Substitutions in an antibody Fv against dihydrofolate reductase

An arginine in a surface loop is the most distinctive residue of this site on dihydrofolate reductase from a Betaproteobacteria bacterium. Its side chain offers a long stem for packing and a positively charged tip for hydrogen bonds and salt bridges. The binder is an antibody Fv. All structures and binding changes described here come from computation rather than laboratory measurement.

Target sequence: MTAASVVLVAALARNRVIGLNNDMPWHLPEDLRHFRQITSGHKVVMGRKTFEAILQALGKPLPQRENVVLTRAEGFHHPGCSVVHSLSQALQPSSSHPGPVLVIGGGEIYAQCLPLADALWLTEIDAEFTGDAWFPAFDPAQWQETSRQAHRSASNDLPYAFVEYRRKAGGAS

Starting Fv: VH: QVQLQESGPGLVAPSQSLSITCTVSGFSLTSYGVNWVRQPPGKGLEWLGMIDSDDDKYYNSALKSRLSISKDNSKSQVFLKMNSLHTDDTARYYCARDGFSYIDYWGQGTTVTVSS VL: DIVLTQSPASLSASVGETVTITCRASGNIEIELAWYQQKQGKSPQLLVYYASLLADGVPSRFSGSGSGTQYSLKINSLQPDDFGSYYCQHGQPKFTFGGGTKLEIK

Predicted starting complex, target first:
């Protein structure tokens, strides 16, 4: 089997919340800048609700990225994205955007792609939030932390870290 | 621990309706969809339909006119309704967690017998 | 719609043998294929997804392979717990199952 390098990119609270009412429950502009920096030039894979939230917030798809929407809905289309209906199509390497395929949410899409992911690029927010969407639990026995850069937000003193994990070879699941 | 548990009527008369409840735990219905699958005695598996985390619903084309799937996220319950039952609808009915292109966790199933 | 044809429909084998079950798709399914084991009186359980990835906790003596329209599940060194029924499944956009293969002890 041939697969591209697959990376999940997410910001999550200590209790793994990633969203509330199709929005983030925190204010963290440092993460929005970080997200743009690490995802620009890549193929990004998302669910339909995440794509719609981006359209609502920006008025357009994510610029400088190949936007791919993975959905079961056969009638969904938008000129600013490619629509696919299978994980294999979603995770295929891009001919126009080299490097890893980045999975950017939401919770269902993270959960479906986690078994196929080679790495996790997370923003871990060291606080708990009420939410209605979660990042899937991942087994620390299967994942090795390879980088951690701790910060506090200049705007609200919220503690967070940019963290990279890689999948361990041969781990039990 | 991810668990799914079906609860159904056991015995139903032909031409009546079937209602089965799937109660889930260890995951949220806002994060994962749920599939319905049935298995007639001594026979193979037949997919009935599913409801996803976004409340979109998909049905087996041959059965679509008789099926309705719904859910209550706050109660962690998914509901299957099938109308106009025939004796051929006798089967073990499963609910199962959606993995988009596969099913990763299955309930124990509940047997429904359609007989006069 | 995709139709999956499993063969054989039934198979007898002894503990310690190696067996192969096949699943043929009516069109190219690009490795979007899963395998399930169902022991007598139990629910199905996922063995393999994406044609060749083992589900958590599945022993390495199980292996899946294939591409395009032809797929196989191989079980090396059969154990007593391996006897039961096996189903292939494709899920794009609607799920469909193969007819099943019953693996019986010889």
């Amino acid at each position: 089997m041939t697969a591209a390098s697959v990376v999940l990119v997410a910001a999550l609270a200590r209790n793994r919340v990633i969203g509330l009412n199709n929005d983030m429950p925190w204010h963290l502009p440092e993460d929005l800048r970080h997200f743009r920096q690490i995802t620009s030039g890549h193929k990004v894979v998302m669910g339909r609700k995440t794509f719609e939230a981006i359209l609502q917030a920006l008025g357009k798809p994510l610029p400088q990225r190949e936007n791919v929407v993975l959905t079961r809905a056969e009638g969904f289309h938008h000129p600013g994205c490619s629509v696919v209906h299978s994980l294999s199509q979603a995770l295929q390497p891009s001919s126009s955007h080299p490097g890893p395929v980045l999975v950017i949410g939401g919770g269902e899409i993270y959960a479906q792609c986690l078994p196929l992911a080679d790495a996790l690029w997370l923003t871990e927010i060291d606080a708990e939030f009420t939410g209605d969407a979660w990042f899937p639990a991942f087994d620390p026995a299967q994942w090795q932390e390879t980088s951690r850069q701790a910060h506090r937000s200049a705007s609200n003193d919220l503690p967070y870290a940019f963290v990279e994990y890689r999948r361990k070879a041969g781990g039990a699941s | 621990q991810v668990q799914l548990q079906e609860s159904g009527p056991g015995l139903v008369a032909p031409s009546q309706s079937l209602s089965i409840t799937c109660t889930v735990s260890g995951f949220s219905l806002t994060s994962y969809g749920v599939n319905w699958v049935r298995q007639p005695p001594g026979k193979g598996l037949e997919w009935l339909g599913m409801i996803d985390s976004d409340d979109d619903k998909y049905y087996n084309s041959a059965l679509k006119s008789r099926l309705s799937i719904s859910k209550d996220n706050s109660k962690s319950q998914v509901f299957l309704k099938m109308n106009s039952l025939h004796t051929d609808d006798t089967a073990r009915y499963y609910c199962a967690r959606d993995g988009f292109s596969y099913i990763d966790y299955w309930g124990q199933g509940t047997t429904v017998t359609v007989s006069s | 719609d995709i139709v999956l044809t499993q063969s054989p429909a039934s198979l007898s084998a002894s503990v310690g043998e190696t067996v192969t079950i096949t699943c043929r798709a009516s069109g190219n399914i690009e490795i979007e294929l899963a395998w399930y084991q169902q022991k007598q009186g139990k629910s199905p359980q996922l063995l393999v997804y994406y044609a060749s990835l083992l589900a958590d906790g599945v022993p390495s003596r199980f292996s899946g392979s294939g591409s395009g329209t032809q797929y196989s599940l191989k079980i090396n060194s059969l154990q007593p717990d391996d006897f039961g029924s096996y189903y292939c499944q494709h899920g794009q956009p609607k799920f469909t199952f193969g007819g099943g293969t019953k693996l019986e002890i010889k």

Numbering runs sequentially along each chain and follows no antibody scheme. Antibody residues are marked heavy-chain or light-chain, and unmarked residues belong to the target.

The arginine is Arg72. In the starting model it meets heavy-chain Met50, Tyr58, Asp98 and Phe100 and the backbone of light-chain Pro93. The heavy chain also reaches Arg48, Lys49 and Glu108, while the light chain lies along Ser86 to Ser88 and against Pro115 and Leu116. Each candidate is made from, and compared with, the best design so far, called the reference.

1. Heavy-chain Asp98 to Lys sharply decreases predicted affinity. The aspartate, in CDR-H3, forms a salt bridge with Arg72, although it also lies near the like charge of Glu108. With lysine, the Fv cannot be placed reliably on the target. Facing Arg72 with a positive charge probably costs more than any attraction to Glu108 returns. The starting design remains the reference.

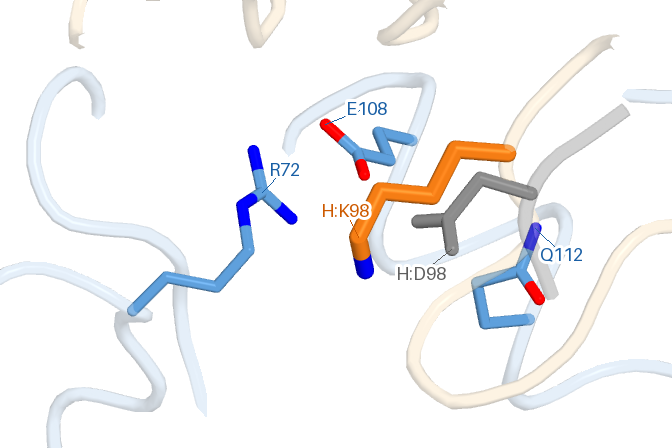
Heavy-chain Asp98 to Lys, with the old side chain in gray, the new one in orange, and target Arg72, Glu108 and Gln112 in blue. Each close-up shows one of several predicted models, with close polar atoms joined by dashes; the discussion ignores those that don't recur across predictions.

2. Heavy-chain Tyr32 to Asn sharply increases predicted affinity. The CDR-H1 tyrosine rests against Ala111, whereas asparagine makes no lasting contact. Nearby, heavy-chain Ser28 leaves Trp134 and heavy-chain Thr30 loses its hydrogen bond to the Asp132 backbone, while light-chain Glu30 and Tyr50 gain packing against Ser88 and Pro115, respectively. Removing the ring may let the Fv settle toward its light-chain side, though the contacts alone do not explain so large a gain. This candidate becomes the reference.

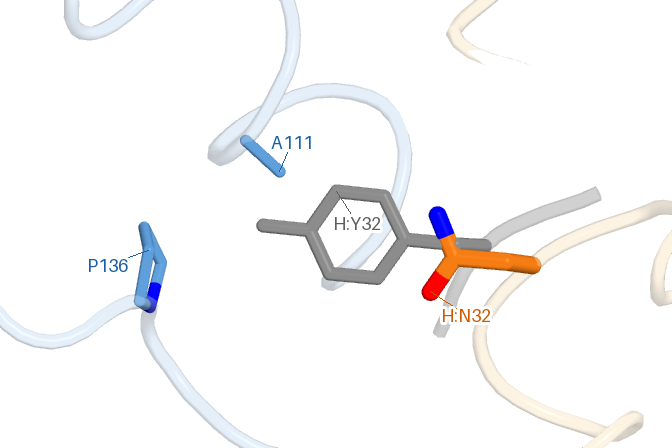
Heavy-chain Tyr32 to Asn, with target Ala111 and Pro136.

3. Heavy-chain Tyr58 to Phe leaves computed binding about level. In CDR-H2, the tyrosine lies against Arg72 and Ala73 and hydrogen-bonds to the Ala73 backbone. Phenylalanine, lacking the hydroxyl, keeps only the Arg72 packing, and light-chain Glu30 gains a hydrogen bond to Ser88. The Ala73 contacts seem either to be worth little or to be offset. The reference keeps tyrosine.

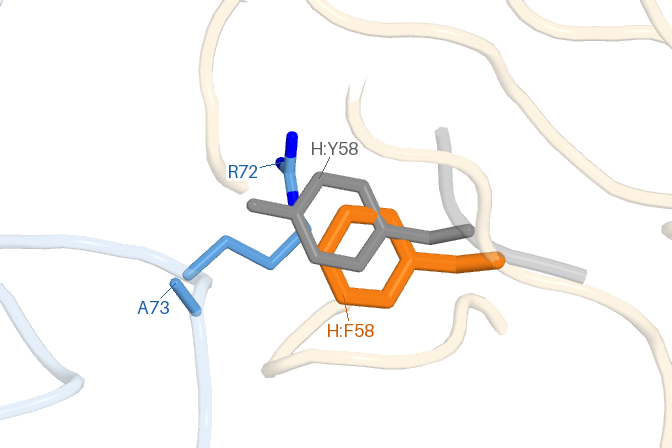
Heavy-chain Tyr58 to Phe beside target Arg72 and Ala73.

4. The combination of heavy-chain Asp54 to Glu, light-chain Glu32 to Phe and light-chain Tyr49 to Gly is strongly disfavored by the calculation. In the reference, heavy-chain Asp54 pairs with Lys49, light-chain Glu32 hydrogen-bonds to Ser88 and the backbone of Leu87 and Ser88, and light-chain Tyr49, a framework residue, touches Pro115. The candidate yields no dependable model of the complex. Phenylalanine cannot replace those hydrogen bonds and glycine has no side chain to pack, but the individual effects cannot be separated. None is kept.

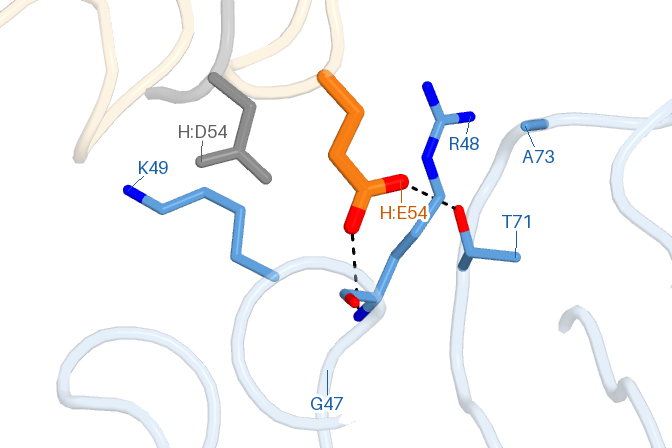
Heavy-chain Asp54 to Glu, with target residues including Arg48 and Lys49.

5. With heavy-chain Asp52 to Glu, light-chain Glu32 to Asp and light-chain Gln92 to Ser, computed binding goes up. Heavy-chain Asp52 has no stable partner, but glutamate, longer by a methylene, reaches Arg72 to pack and form a salt bridge. The shorter light-chain Asp32 keeps the hydrogen bonds to Ser88 while giving up Ser86 and Leu87. Light-chain Ser92 trades packing against Ser86 for a hydrogen bond to the His85 backbone. Elsewhere, the light-chain Ile31 backbone gains a bond to Ser88, and heavy-chain Asp54 loses its Lys49 salt bridge. Better-matched side-chain lengths plausibly explain the joint gain, and all three substitutions enter the reference.

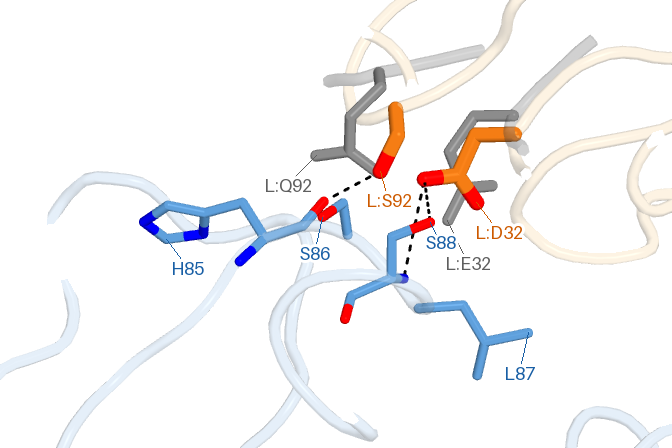
Light-chain Glu32 to Asp and Gln92 to Ser along target His85 to Ser88.

6. Light-chain Pro93 to Ala scores about the same as the reference. This CDR-L3 proline packs against Arg72 and hydrogen-bonds to it through the backbone. Alanine retains only the packing, which suggests that neither the ring nor that bond is essential here. Proline stays.

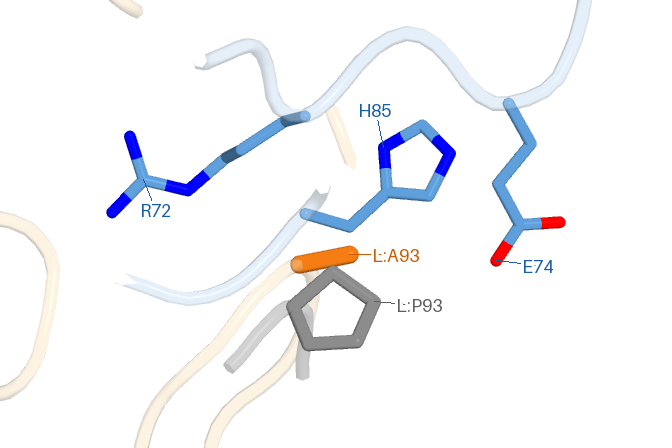
Light-chain Pro93 to Ala near target Arg72, Glu74 and His85.

7. Heavy-chain Phe100 to Gln decreases predicted affinity. The CDR-H3 ring nestles among Leu70, Thr71, Arg72, His85, Ser86 and Gln112. Glutamine preserves the backbone hydrogen bond to Arg72 but packs only against Gln112. The salt bridge from heavy-chain Glu52 and some light-chain bonds to Ser88 also disappear. A flexible polar side chain apparently cannot fill this space or steady its neighbors as the flat ring does. The reference is unchanged.

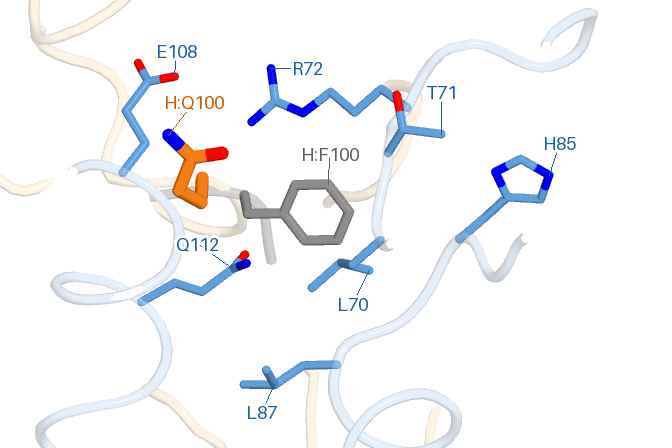
Heavy-chain Phe100 to Gln among target residues including Leu70, Arg72, His85 and Gln112.

8. Light-chain Leu53 to Lys, paired with light-chain Pro93 to Ala, scores below the reference. The CDR-L2 leucine sits against Pro115, whereas lysine only grazes Pro115, Leu116 and the target's C-terminus. Alanine again keeps the Arg72 packing. Since it is neutral alone in candidate 6, the lysine is the likely cause, perhaps because a charge suits this nonpolar patch poorly. Neither is carried forward.

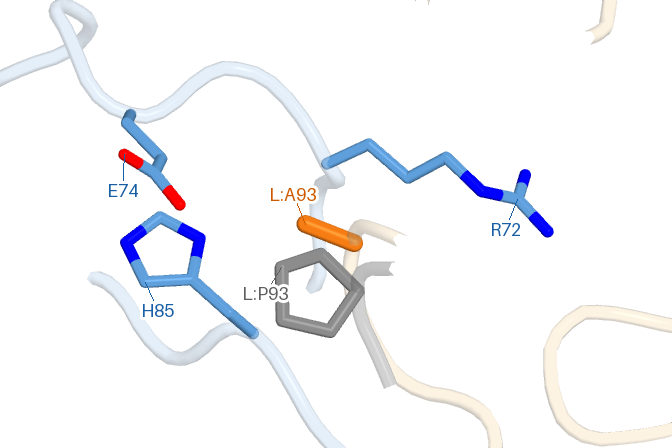
Light-chain Pro93 to Ala, with target Arg72, Glu74 and His85.

9. Heavy-chain Glu52 to Leu, light-chain Asp32 to Tyr and light-chain Tyr49 to Gly together send computed binding far down. They remove the side chains that form a salt bridge with Arg72, hydrogen-bond to Ser88 and cover Pro115, respectively. No trustworthy arrangement of the complex emerges, so the new contacts are unknown and the loss cannot be apportioned. The reference stands.

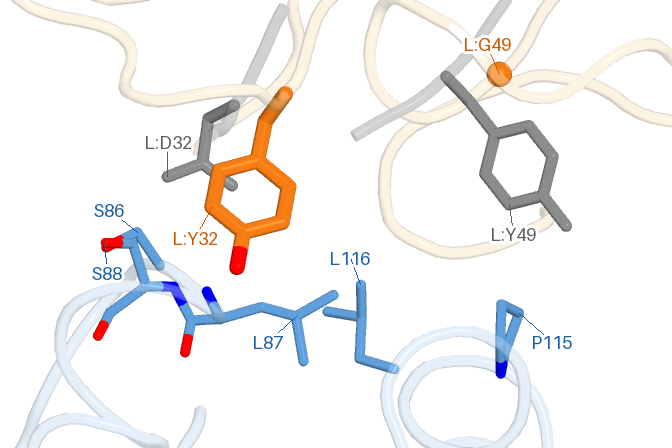
Light-chain Asp32 to Tyr and Tyr49 to Gly, with target Ser86 to Ser88, Pro115 and Leu116.

10. The pairing of heavy-chain Phe100 to Asp with light-chain Asp32 to Glu is heavily disfavored by the calculation. The position of the Fv becomes uncertain. Earlier references accommodate light-chain Glu32, so suspicion falls on the small charged group replacing the well-packed ring, although this candidate does not isolate it. Both substitutions are dropped.

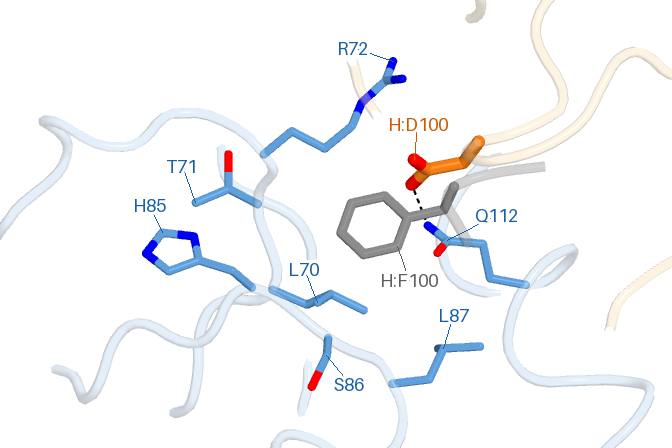
Heavy-chain Phe100 to Asp, with target residues including Leu70, Arg72, His85 and Leu87.

11. With light-chain Glu30 to Gly and light-chain Phe95 to Ile, predicted affinity increases. The CDR-L1 glutamate packs against Ser88 and hydrogen-bonds to the target's Gln92, while glycine merely brushes Ser88. In CDR-L3, phenylalanine has a glancing contact with Arg72 and isoleucine has no persistent one. These contacts do not account for the improvement. The pair is carried into the new reference.

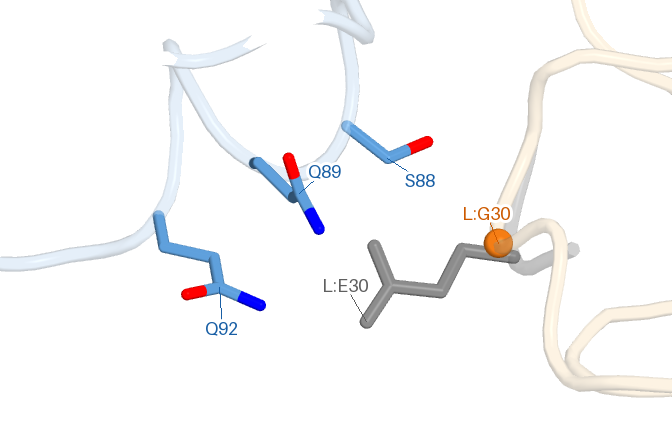
Light-chain Glu30 to Gly near target Ser88, Gln89 and Gln92.

12. Heavy-chain Asp56 to Tyr with light-chain Gly91 to Tyr scores far below the reference. The heavy-chain tyrosine gives up a salt bridge with Arg48 for a faint touch on Ala73. The light-chain tyrosine packs and hydrogen-bonds with Arg72, but heavy-chain Phe100 and light-chain Ser92 lose contacts with His85, and light-chain Pro93 loses its bond to Arg72. The missing charge pair, crowding around the arginine, or both may be responsible. Neither tyrosine is retained.

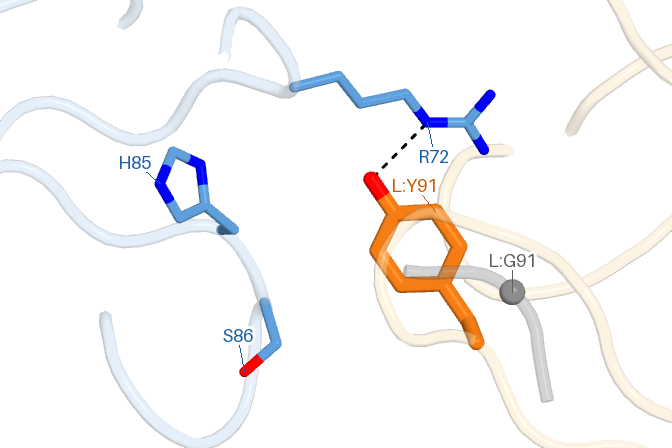
Light-chain Gly91 to Tyr beside target Arg72, His85 and Ser86.

13. For heavy-chain Ser101 to Thr, light-chain Leu53 to Arg and light-chain Ser92 to Asp, computed binding goes down steeply. The threonine loses a marginal contact with Leu87. The new arginine lies against Pro115 and Leu116 and bonds to the backbones of Pro115 and Ala172, while the aspartate touches His85 without serine's hydrogen bond. Light-chain Asp32 also loses its bond to the Ser88 backbone, and heavy-chain Glu52 comes near the like-charged Glu108. The added contacts seem unable to repay these costs, and the reference holds.

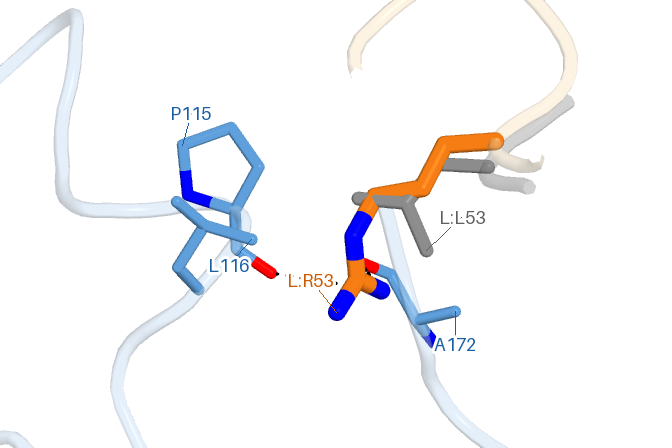
Light-chain Leu53 to Arg, with target Pro115, Leu116 and Ala172.

14. Heavy-chain Gly99 to Glu with heavy-chain Phe100 to Asp greatly decreases predicted affinity. In the reference, the glycine just reaches Gln112 and the ring fills the space beside Arg72. The candidate has no reliable bound structure. Lost packing and added negative charge near Glu108 are plausible causes, consistent with candidates 7 and 10. Both substitutions are set aside.

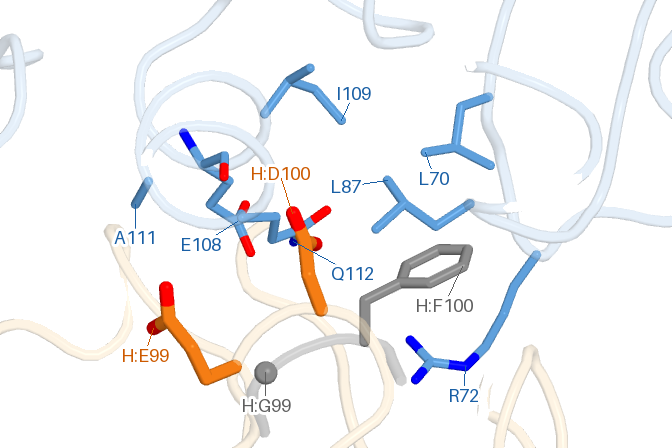
Heavy-chain Gly99 to Glu and Phe100 to Asp, laid onto the reference's pose, with target residues including Arg72, Glu108 and Gln112.

15. Light-chain Asp32 to Gly is strongly disfavored by the calculation. Aspartate hydrogen-bonds to the side chain and backbone of Ser88, whereas glycine holds no steady contact. Across the interface, heavy-chain Met50 and Tyr58 lose their packing against Arg72, and that tyrosine loses its bond to Ala73. This lone substitution suggests that the aspartate helps seat the whole Fv. The reference keeps it.

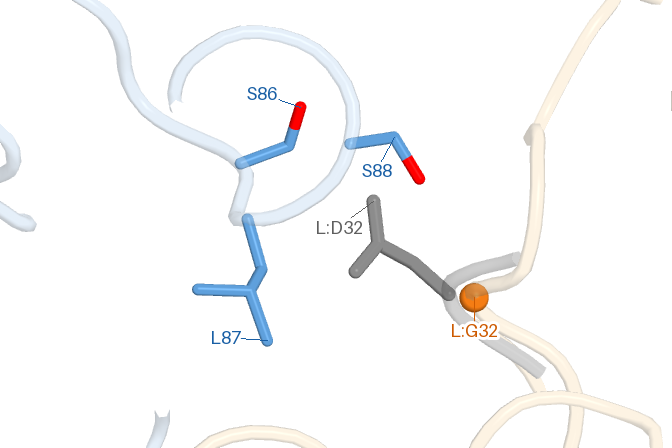
Light-chain Asp32 to Gly beside target Ser86, Leu87 and Ser88.

The best design overall is candidate 11, whose predicted binding is far above that of the start. It carries heavy-chain Tyr32 to Asn and Asp52 to Glu, together with light-chain Glu30 to Gly, Glu32 to Asp, Gln92 to Ser and Phe95 to Ile.

Final Fv: VH: QVQLQESGPGLVAPSQSLSITCTVSGFSLTSNGVNWVRQPPGKGLEWLGMIESDDDKYYNSALKSRLSISKDNSKSQVFLKMNSLHTDDTARYYCARDGFSYIDYWGQGTTVTVSS VL: DIVLTQSPASLSASVGETVTITCRASGNIGIDLAWYQQKQGKSPQLLVYYASLLADGVPSRFSGSGSGTQYSLKINSLQPDDFGSYYCQHGSPKITFGGGTKLEIK

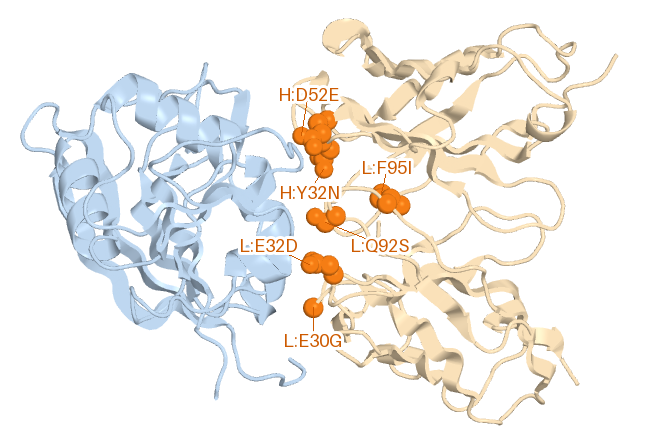
The final complex, with the target in pale blue, the Fv in pale orange, and side chains that differ from the start as orange spheres.

Against this target, the predictions favor a binder that meets the arginines with acids: heavy-chain Glu52 and Asp98 at Arg72, and heavy-chain Asp54 and Asp56 at Arg48. They favor an aromatic ring at heavy-chain position 100, packed among Leu70, Arg72, His85 and Gln112, and a hydrogen-bond acceptor such as aspartate at light-chain position 32, facing Ser88. In the best model, light-chain Ser92 bonds to the His85 backbone, and light-chain Tyr49, Tyr50 and Leu53 supply nonpolar surface around Pro115. Asparagine is preferred to tyrosine at heavy-chain position 32, while heavy-chain position 58 tolerates phenylalanine and light-chain position 93 tolerates alanine.

The predictions argue against lysine at heavy-chain position 98, a polar or acidic replacement for heavy-chain Phe100, and removal of the light-chain Asp32 side chain. Less certainly, because they appear only in combinations, they also disfavor a positive charge at light-chain position 53, glycine at light-chain position 49, and bulky rings at heavy-chain position 56 or light-chain positions 32 and 91.